# Refining a Nanobody Against a PAAR Motif Protein, One Candidate at a Time

The target is a PAAR motif family protein from Pseudoalteromonas, and the sequence shown may be a single domain of it.

Target sequence: MPAISVDGAITDVHAGFAPGTISASGPKFTVGGVPVLRVGDSVSDHVYIPDPKVKHSGMVVAAGASSFTIGGKAVARLGDPTNCGAKIAIGVGSFTVGG

Starting nanobody, the binder: QVQLQESGGGLVQAGGSLRLSCAASGRTFSTFAMGWFRKAPGKEREFVAAIDLIDGTTYYADSVKGRFAFSRDNAKNTVYLQMNSLKPEDTAVYYCVAYALTRGPSGRPEPENYWGQGTQVTVSS

Predicted starting complex, target first:
């Protein structure tokens, strides 16, 4: 079961793009005092390493745990995808979520 | 807070080889990629190669594919660029770059790039 991810998590490097940082929005469900991430949460602008004029903008968490929703949106975990082809690279190992 | 030291540049005849080194120091723990760019007189700085330090994936400009190869020594925080079959058009100052995530005052990760001072590569005919 993947670890839940929280506000400030980063993505991996994906297809040559630098990591993005993910910001929580919506309900105040927290783990360790930090809001959890959900599907639709914003990924910061991040550039293509070979050519920084190319960037991912407006990207979001694309999928999460189908078994755990908050405010109608699936909770995001370590390894869950963004719509730019990234995977979330950080989770809270003490809190795991199936599905 | 990453310092980069390039070495290995010099003068070489066309068809020859050089190995560039880039040693990283300081807060290198959050570095997720490293790369090389080059700047020739009268040209804009251009991408040469990069490596994803997490999964080892390498990226090369089309002009150097098959001739240049990355390697790394994680124990020394050093990457190498092996440059083979060098051509006069490879003449440039080569800059190492480290791509890192640093924490700002709020504690959130922010991307930051660190550049070396450059090392001259000159390929004579």
């Amino acid at each position: 079961m993947p670890a839940i991810s929280v506000d400030g998590a980063i993505t991996d490097v994906h297809a040559g793009f630098a990591p993005g940082t993910i910001s929580a929005s919506g309900p105040k469900f927290t783990v360790g005092g930090v809001p959890v991430l959900r599907v639709g949460d914003s990924v910061s602008d991040h550039v293509y390493i070979p050519d920084p004029k190319v960037k991912h903008s407006g990207m979001v968490v694309a999928a999460g745990a189908s078994s755990f929703t908050i405010g109608g949106k699936a909770v995001a975990r370590l390894g869950d995808p963004t719509n730019c082809g990234a995977k979330i690279a950080i989770g809270v190992g003490s809190f795991t979520v199936g599905g | 807070q990453v310092q980069l030291q390039e070495s290995g540049g010099g003068l070489v005849q066309a068809g020859g080889s050089l190995r560039l080194s880039c040693a990283a120091s300081g807060r290198t723990f959050s570095t997720f990629a490293m790369g090389w760019f080059r700047k020739a007189p009268g040209k804009e700085r251009e991408f040469v190669a990069a490596i994803d330090l997490i999964d080892g994936t390498t990226y090369y400009a089309d002009s150097v594919k098959g001739r240049f190869a990355f390697s790394r020594d994680n124990a020394k925080n050093t990457v190498y660029l092996q440059m083979n079959s060098l051509k006069p058009e490879d003449t440039a100052v080569y800059y190492c770059v480290a791509y890192a995530l640093t924490r700002g005052p709020s504690g959130r990760p922010e991307p930051e790039n660190y550049w070396g001072q450059g090392t001259q590569v000159t390929v004579s005919s």

Residues are numbered sequentially along each chain as shown. Every structure here is a model, and every verdict on binding was computed from a predicted interface, not measured at the bench.

## 1. Tyrosine 59 to serine

The first candidate changed one residue in CDR2 of the starting design. Tyr59 lay against the target's Ala15 and Gly16, and its side chain hydrogen-bonded to the backbone of Gly16.

The substitution was predicted to be harmful, so the starting design remained the running best. Ser59 could not be placed with confidence. Serine is much smaller and has no aromatic ring, so it probably could not cover the same surface.

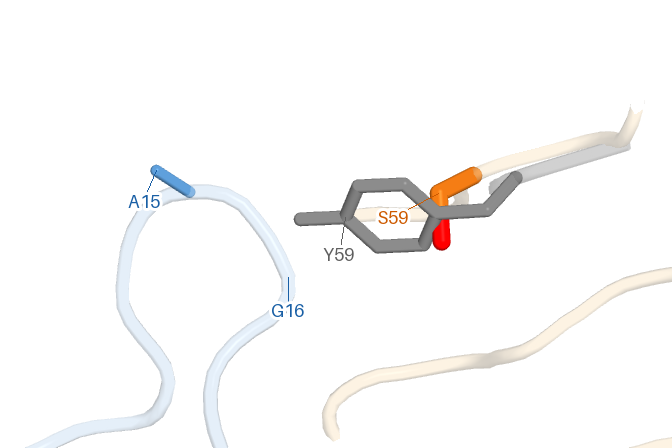
Tyrosine 59 to serine, with the old side chain in gray, the new one in orange, and the target's Ala15 and Gly16 in blue. Each close-up shows one of several predicted models, with close polar atoms joined by dashes; the description keeps to bonds found in a majority of the models.

## 2. Leucine 101 to valine, proline 109 to phenylalanine, glutamate 110 to lysine

This candidate made three substitutions in CDR3. Leu101 touched the target's Ile10 and Pro19. Pro109 sat against Ile10, and its backbone hydrogen-bonded to Thr21. Glu110 had no steady contact.

Together the three were predicted to be helpful, and all were carried forward. Val101 kept Ile10 but gave up Pro19. Phe109 reached both Ile10 and Ile90, kept its backbone bond to Thr21 and added one between backbones with Gly8. Lys110 made only a slight contact with Thr21, while the binder's unchanged Arg108 now also met Gly8. The larger aromatic surface at 109 is a plausible source of the gain, though the trio was never separated.

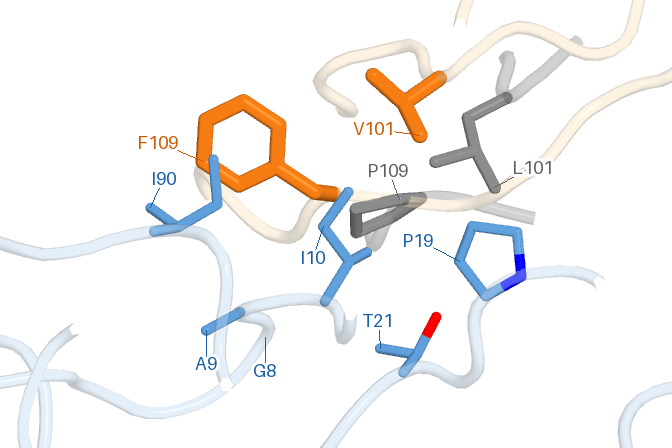
Leucine 101 to valine and proline 109 to phenylalanine, beside the target's Gly8, Ala9, Ile10, Pro19, Thr21 and Ile90.

## 3. Aspartate 52 to glycine, tyrosine 99 to glycine, valine 101 to leucine

Here one CDR2 residue and two CDR3 residues changed at once. In the running best, Asp52 touched the target's Val13, Tyr99 lay against Ile49, and Val101 lay against Ile10.

The combination was predicted to be severely harmful and was dropped. None of the three new residues had a reliable position in the model. Glycine has no side chain to offer, so the contacts at 52 and 99 were probably forfeited, but the trio does not show which substitution cost most.

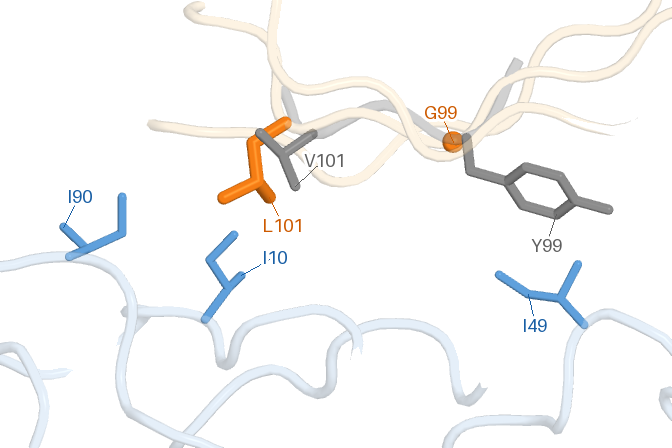
Tyrosine 99 to glycine and valine 101 to leucine, laid onto the earlier design's pose, near the target's Ile10, Ile49 and Ile90.

## 4. Serine 30 to isoleucine, glycine 104 to leucine

These substitutions fell in CDR1 and CDR3, at two binder positions with no steady contact with the target. Both replaced a small residue with a larger hydrophobic one.

The pair was predicted to be helpful and was kept. Even so, neither Ile30 nor Leu104 settled against the target. The one new contact came from the neighboring Phe29 of the binder, which now met the target's Ile90. Any benefit was therefore probably indirect, and the contacts do not say how it was shared.

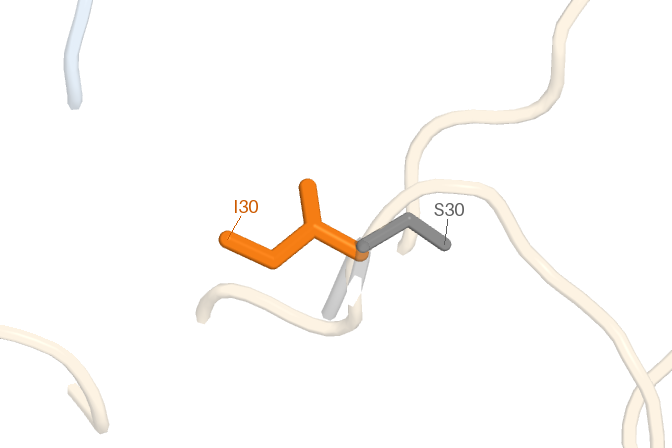
Serine 30 to isoleucine, with no target residue close enough to be drawn.

## 5. Arginine 108 to glutamine

Arg108, in CDR3, formed a salt bridge with the target's Asp7, rested on Gly8 and hydrogen-bonded to Ser23. This candidate replaced it with glutamine and changed nothing else.

The prediction was severely harmful, and the arginine stayed. Gln108 still touched Gly8 and hydrogen-bonded to Asp7, but the salt bridge and the bond to Ser23 were gone. Contacts elsewhere also vanished: Phe32 with Ala18, the backbone of Phe109 with Thr21, and Pro111 with Pro19. The likeliest reason is charge, since neutral glutamine cannot pair ionically with an aspartate.

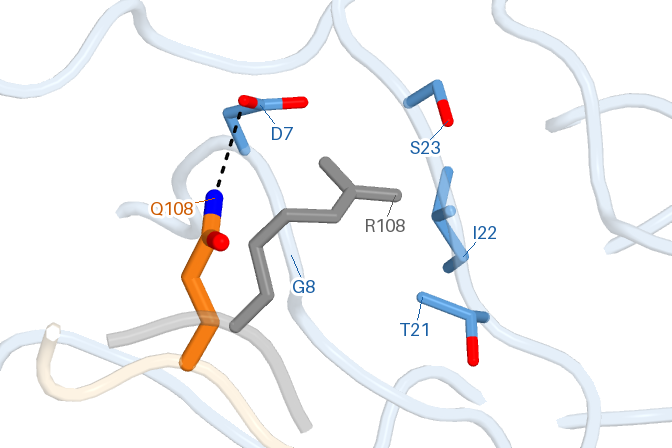
Arginine 108 to glutamine, beside the target's Asp7, Gly8, Thr21, Ile22 and Ser23.

## 6. Phenylalanine 32 to tyrosine, valine 101 to asparagine

In CDR1, Phe32 covered the target's Val13, Ala18 and Pro19. In CDR3, Val101 sat against Ile10. The candidate added a hydroxyl group at the first position and an amide at the second.

It was predicted to be severely harmful, and neither substitution was kept. Both new residues held the same contacts as the old ones, but Phe29 lost Ile90 and Pro111 lost Pro19. Polar asparagine is a poor match for greasy Ile10, which may account for some of the damage, although this pair alone cannot prove it.

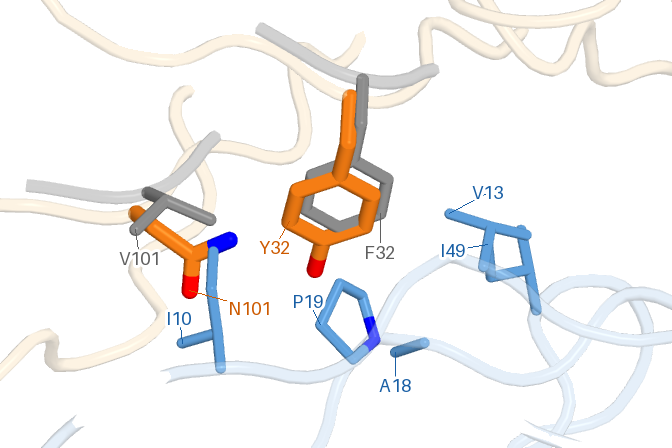
Phenylalanine 32 to tyrosine and valine 101 to asparagine, beside the target's Ile10, Val13, Ala18, Pro19 and Ile49.

## 7. Tyrosine 99 to histidine

Tyr99, in CDR3, lay against the target's Ile49. This candidate exchanged it for histidine, a smaller aromatic residue, and left the rest of the running best alone.

The substitution was predicted to be helpful and was carried forward. His99 kept the contact with Ile49, while Tyr59 lost its side-chain hydrogen bond to the backbone of Gly16. Nothing in these contacts explains the improvement; they show only that a smaller ring can still occupy this place.

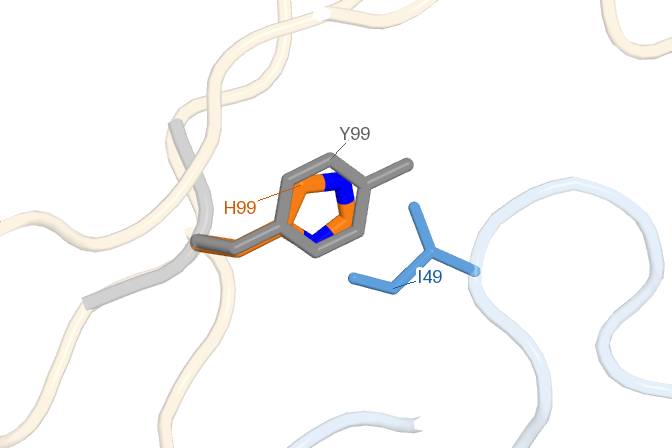
Tyrosine 99 to histidine, beside the target's Ile49.

## 8. Tyrosine 59 to histidine, lysine 110 to alanine

By now Tyr59 rested on the target's Pro50, and Lys110 made a marginal contact with Thr21. The candidate shortened both side chains.

The pair was predicted to be severely harmful, so Tyr59 and Lys110 remained. Oddly, both contacts survived in the model: His59 still met Pro50, and Ala110 still grazed Thr21. Histidine is smaller and more polar than tyrosine, which may suit Pro50 less well, but the listed contacts do not account for so large a drop.

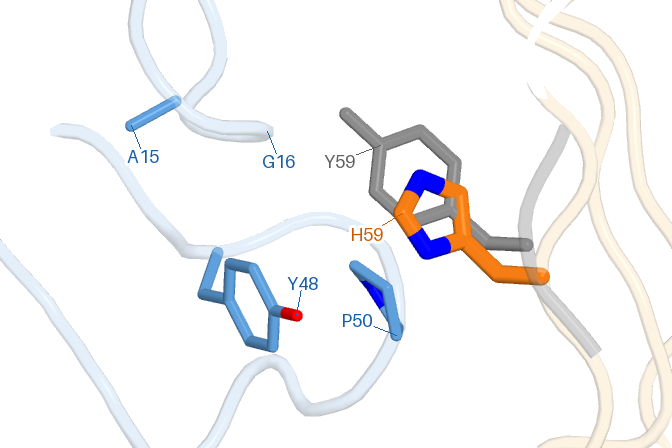
Tyrosine 59 to histidine, beside the target's Ala15, Gly16, Tyr48 and Pro50.

## 9. Tyrosine 59 to valine, phenylalanine 109 to leucine

Both substitutions replaced an aromatic residue with an aliphatic one. Tyr59 lay against the target's Pro50. Phe109 touched Ile90, and its backbone hydrogen-bonded with Gly8 and to Thr21.

The candidate was predicted to be severely harmful and was set aside. Neither Val59 nor Leu109 was placed confidently. Losing two aromatic rings at once probably removed contact surface, though the share owed to each position stayed unknown.

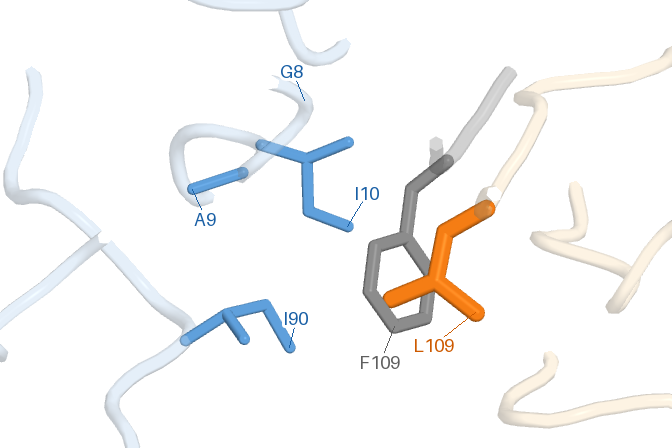
Phenylalanine 109 to leucine, beside the target's Gly8, Ala9, Ile10 and Ile90.

## 10. Valine 101 to leucine

This substitution had appeared within an earlier trio; here it was tested alone. Val101 sat against the target's Ile10.

It was predicted to be severely harmful, and valine was retained. Leu101 actually touched more, meeting both Ile10 and Pro19. Asp52 also gained Val13, and Tyr59 regained its bond to the backbone of Gly16. Against that, Phe109 lost its backbone bonds with Gly8 and Thr21, and Pro111 lost Pro19. The bulkier leucine may have disturbed its CDR3 neighbors, a cost that its own extra contact did not repay.

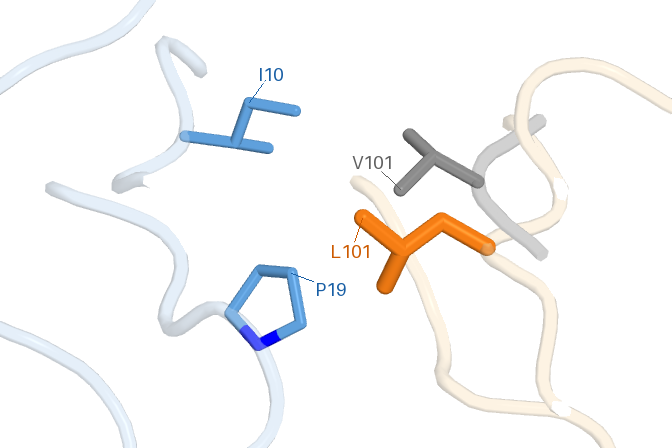
Valine 101 to leucine, beside the target's Ile10 and Pro19.

## 11. Phenylalanine 32 to tyrosine, aspartate 52 to leucine

Phe32 covered the target's Val13, Ala18, Pro19 and Ile49, while Asp52 made only a faint contact with Val13. The candidate paired tyrosine at 32 with leucine at 52.

Together they were predicted to be helpful, and both joined the running best. Tyr32 kept all four contacts, and Leu52 settled firmly against Val13. A hydrophobic side chain should suit Val13 better than a charged one, which may explain the gain. Tyrosine at 32 was evidently tolerable in this setting, which casts more suspicion on Asn101 in the earlier pair.

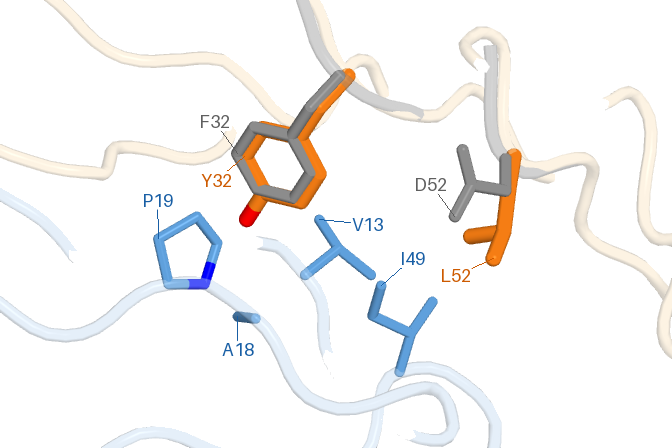
Phenylalanine 32 to tyrosine and aspartate 52 to leucine, beside the target's Val13, Ala18, Pro19 and Ile49.

## 12. Alanine 33 to leucine, leucine 52 to aspartate

This candidate restored aspartate at 52 and enlarged a CDR1 residue. Ala33 only skimmed the target's Ile49; Leu52 lay against Val13.

The prediction was severely harmful, and both changes were rejected. Leu33 did meet Ile49, and Asp52 still touched Val13, but the whole pose shifted. Tyr32 lost Val13, Ala18 and Ile49 and gained Ile10, while Phe47 moved onto Ile49 and Tyr59 onto Gly16. The added bulk at 33 may have forced the shift, but the returned charge at 52 cannot be excluded.

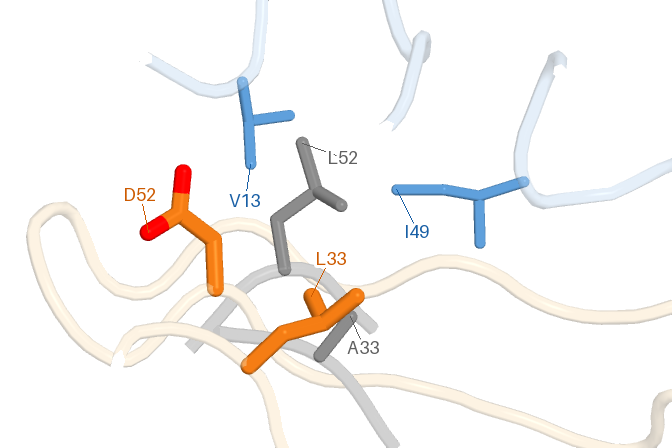
Alanine 33 to leucine and leucine 52 to aspartate, beside the target's Val13 and Ile49.

## 13. Tyrosine 32 to leucine, arginine 108 to asparagine, phenylalanine 109 to methionine

Three well-connected residues changed together. Tyr32 covered the target's Val13, Ala18, Pro19 and Ile49. Arg108 held its salt bridge with Asp7, touched Gly8 and hydrogen-bonded to Ser23. Phe109 met Ile10 and Ile90, with backbone bonds to Gly8 and Thr21.

The trio was predicted to be severely harmful and was discarded. No new residue had a dependable position. Two aromatic rings and a positive charge were lost together, which probably explains the fall without ranking the three.

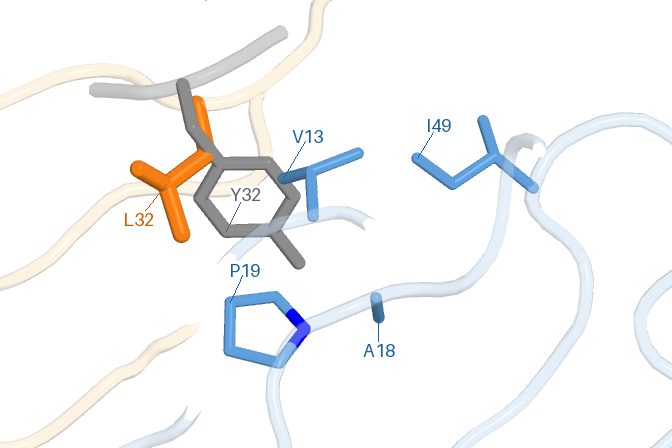
Tyrosine 32 to leucine, laid onto the earlier design's pose, near the target's Val13, Ala18, Pro19 and Ile49.

## 14. Proline 111 to leucine

Pro111, toward the end of CDR3, sat against the target's Pro19. Leucine, also hydrophobic but more flexible, took its place.

The substitution was predicted to be harmful, so proline stayed. Leu111 still touched Pro19, yet His99 lost Ile49, Arg108 lost its bond to Ser23, and the backbone of Phe109 lost Thr21. Proline's rigidity may help hold the loop, since the damage appeared around position 111 rather than at it.

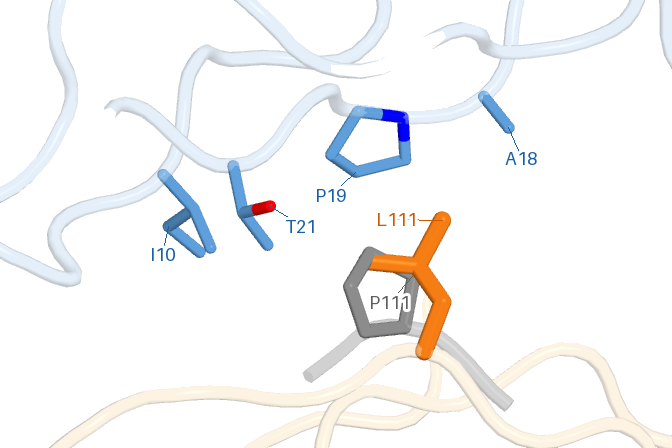
Proline 111 to leucine, beside the target's Ile10, Ala18, Pro19 and Thr21.

## 15. Arginine 108 to glutamine, proline 111 to valine

Glutamine returned at 108, now alongside valine at 111. Arg108 had its salt bridge to the target's Asp7, its contact with Gly8 and its bond to Ser23; Pro111 had Pro19.

The pair was predicted to be harmful and was not kept. Gln108 hydrogen-bonded to Asp7 and touched Gly8, and Val111 still met Pro19, but Phe109's backbone bond to Thr21 disappeared. The lost charge at 108 is again a likely contributor, with valine's share unresolved.

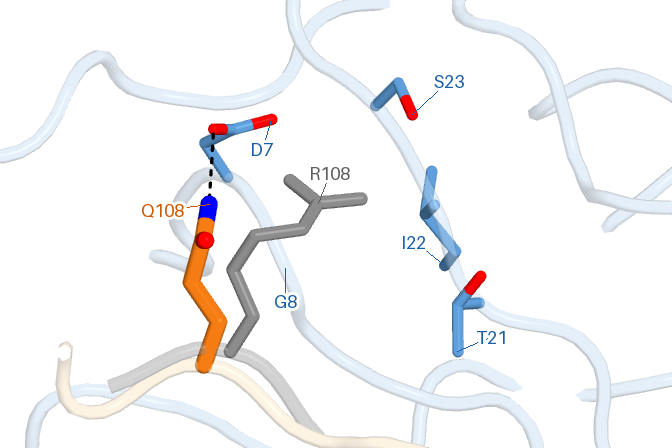
Arginine 108 to glutamine, beside the target's Asp7, Gly8, Thr21, Ile22 and Ser23.

## 16. Arginine 108 to glutamine

The same substitution was then made alone in the current running best, where Arg108 still bridged to the target's Asp7, touched Gly8 and bonded to Ser23.

It was predicted to be harmful, though less drastically than when first tried alone, and arginine was retained. Gln108 kept Gly8 and a hydrogen bond to Asp7, but lost the salt bridge and Ser23. No other contact changed, which again points to the missing charge.

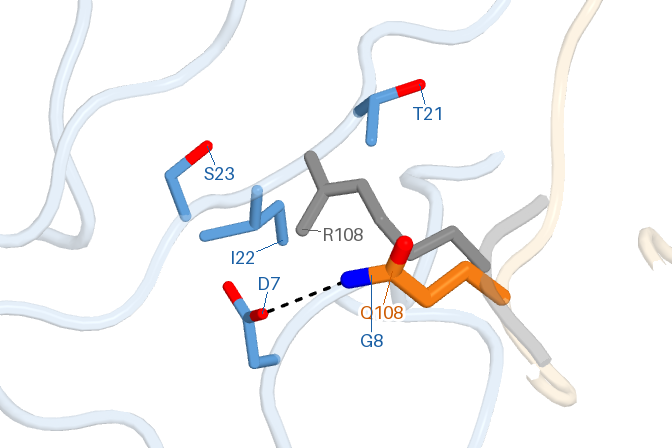
Arginine 108 to glutamine in the later running best, beside the target's Asp7, Gly8, Thr21, Ile22 and Ser23.

## The final design

The overall best was the candidate from trial 11, carrying isoleucine 30, tyrosine 32, leucine 52, histidine 99, valine 101, leucine 104, phenylalanine 109 and lysine 110. Its predicted binding was far better than that of the starting design.

Final nanobody: QVQLQESGGGLVQAGGSLRLSCAASGRTFITYAMGWFRKAPGKEREFVAAILLIDGTTYYADSVKGRFAFSRDNAKNTVYLQMNSLKPEDTAVYYCVAHAVTRLPSGRFKPENYWGQGTQVTVSS

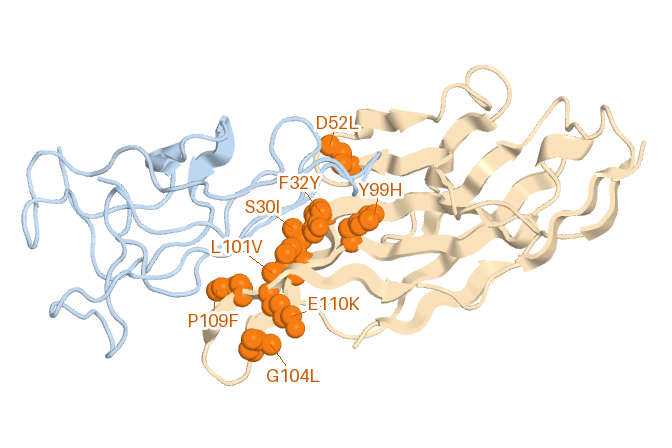
The whole final complex, with the target in pale blue, the binder in pale orange, and the side chains that differ from the start as orange spheres.

## What this target wants from a binder

The predictions favor a mostly hydrophobic binding surface anchored by one positive charge. That charge belongs at 108, where arginine faces the target's Asp7; glutamine was predicted to be harmful each time it appeared, twice on its own.

Position 101 favors compact, nonpolar valine against Ile10. Leucine alone was severely harmful, and asparagine failed in a pair. Position 109 favors phenylalanine, which reaches Ile10 and Ile90; leucine and methionine failed there, but only in combinations. At 59, keep tyrosine: serine failed alone, while histidine and valine failed alongside other changes.

At 32, an aromatic residue covers Val13, Ala18, Pro19 and Ile49, and the evidence does not clearly separate phenylalanine from tyrosine. Leucine at 52 appears to suit Val13, though it was never tested alone. Histidine at 99 improved on tyrosine against Ile49, and proline at 111 seems worth preserving for the loop as well as for its contact with Pro19. The gain from larger hydrophobic residues at 30 and 104 is real only as a pair, and its cause remains open.

Above all, the predictions warn against removing the charge at 108, trimming the aromatic residues, or adding bulk at 101. They also show that keeping a contact is not enough: several substitutions still touched the same target residue and were nonetheless predicted to weaken binding.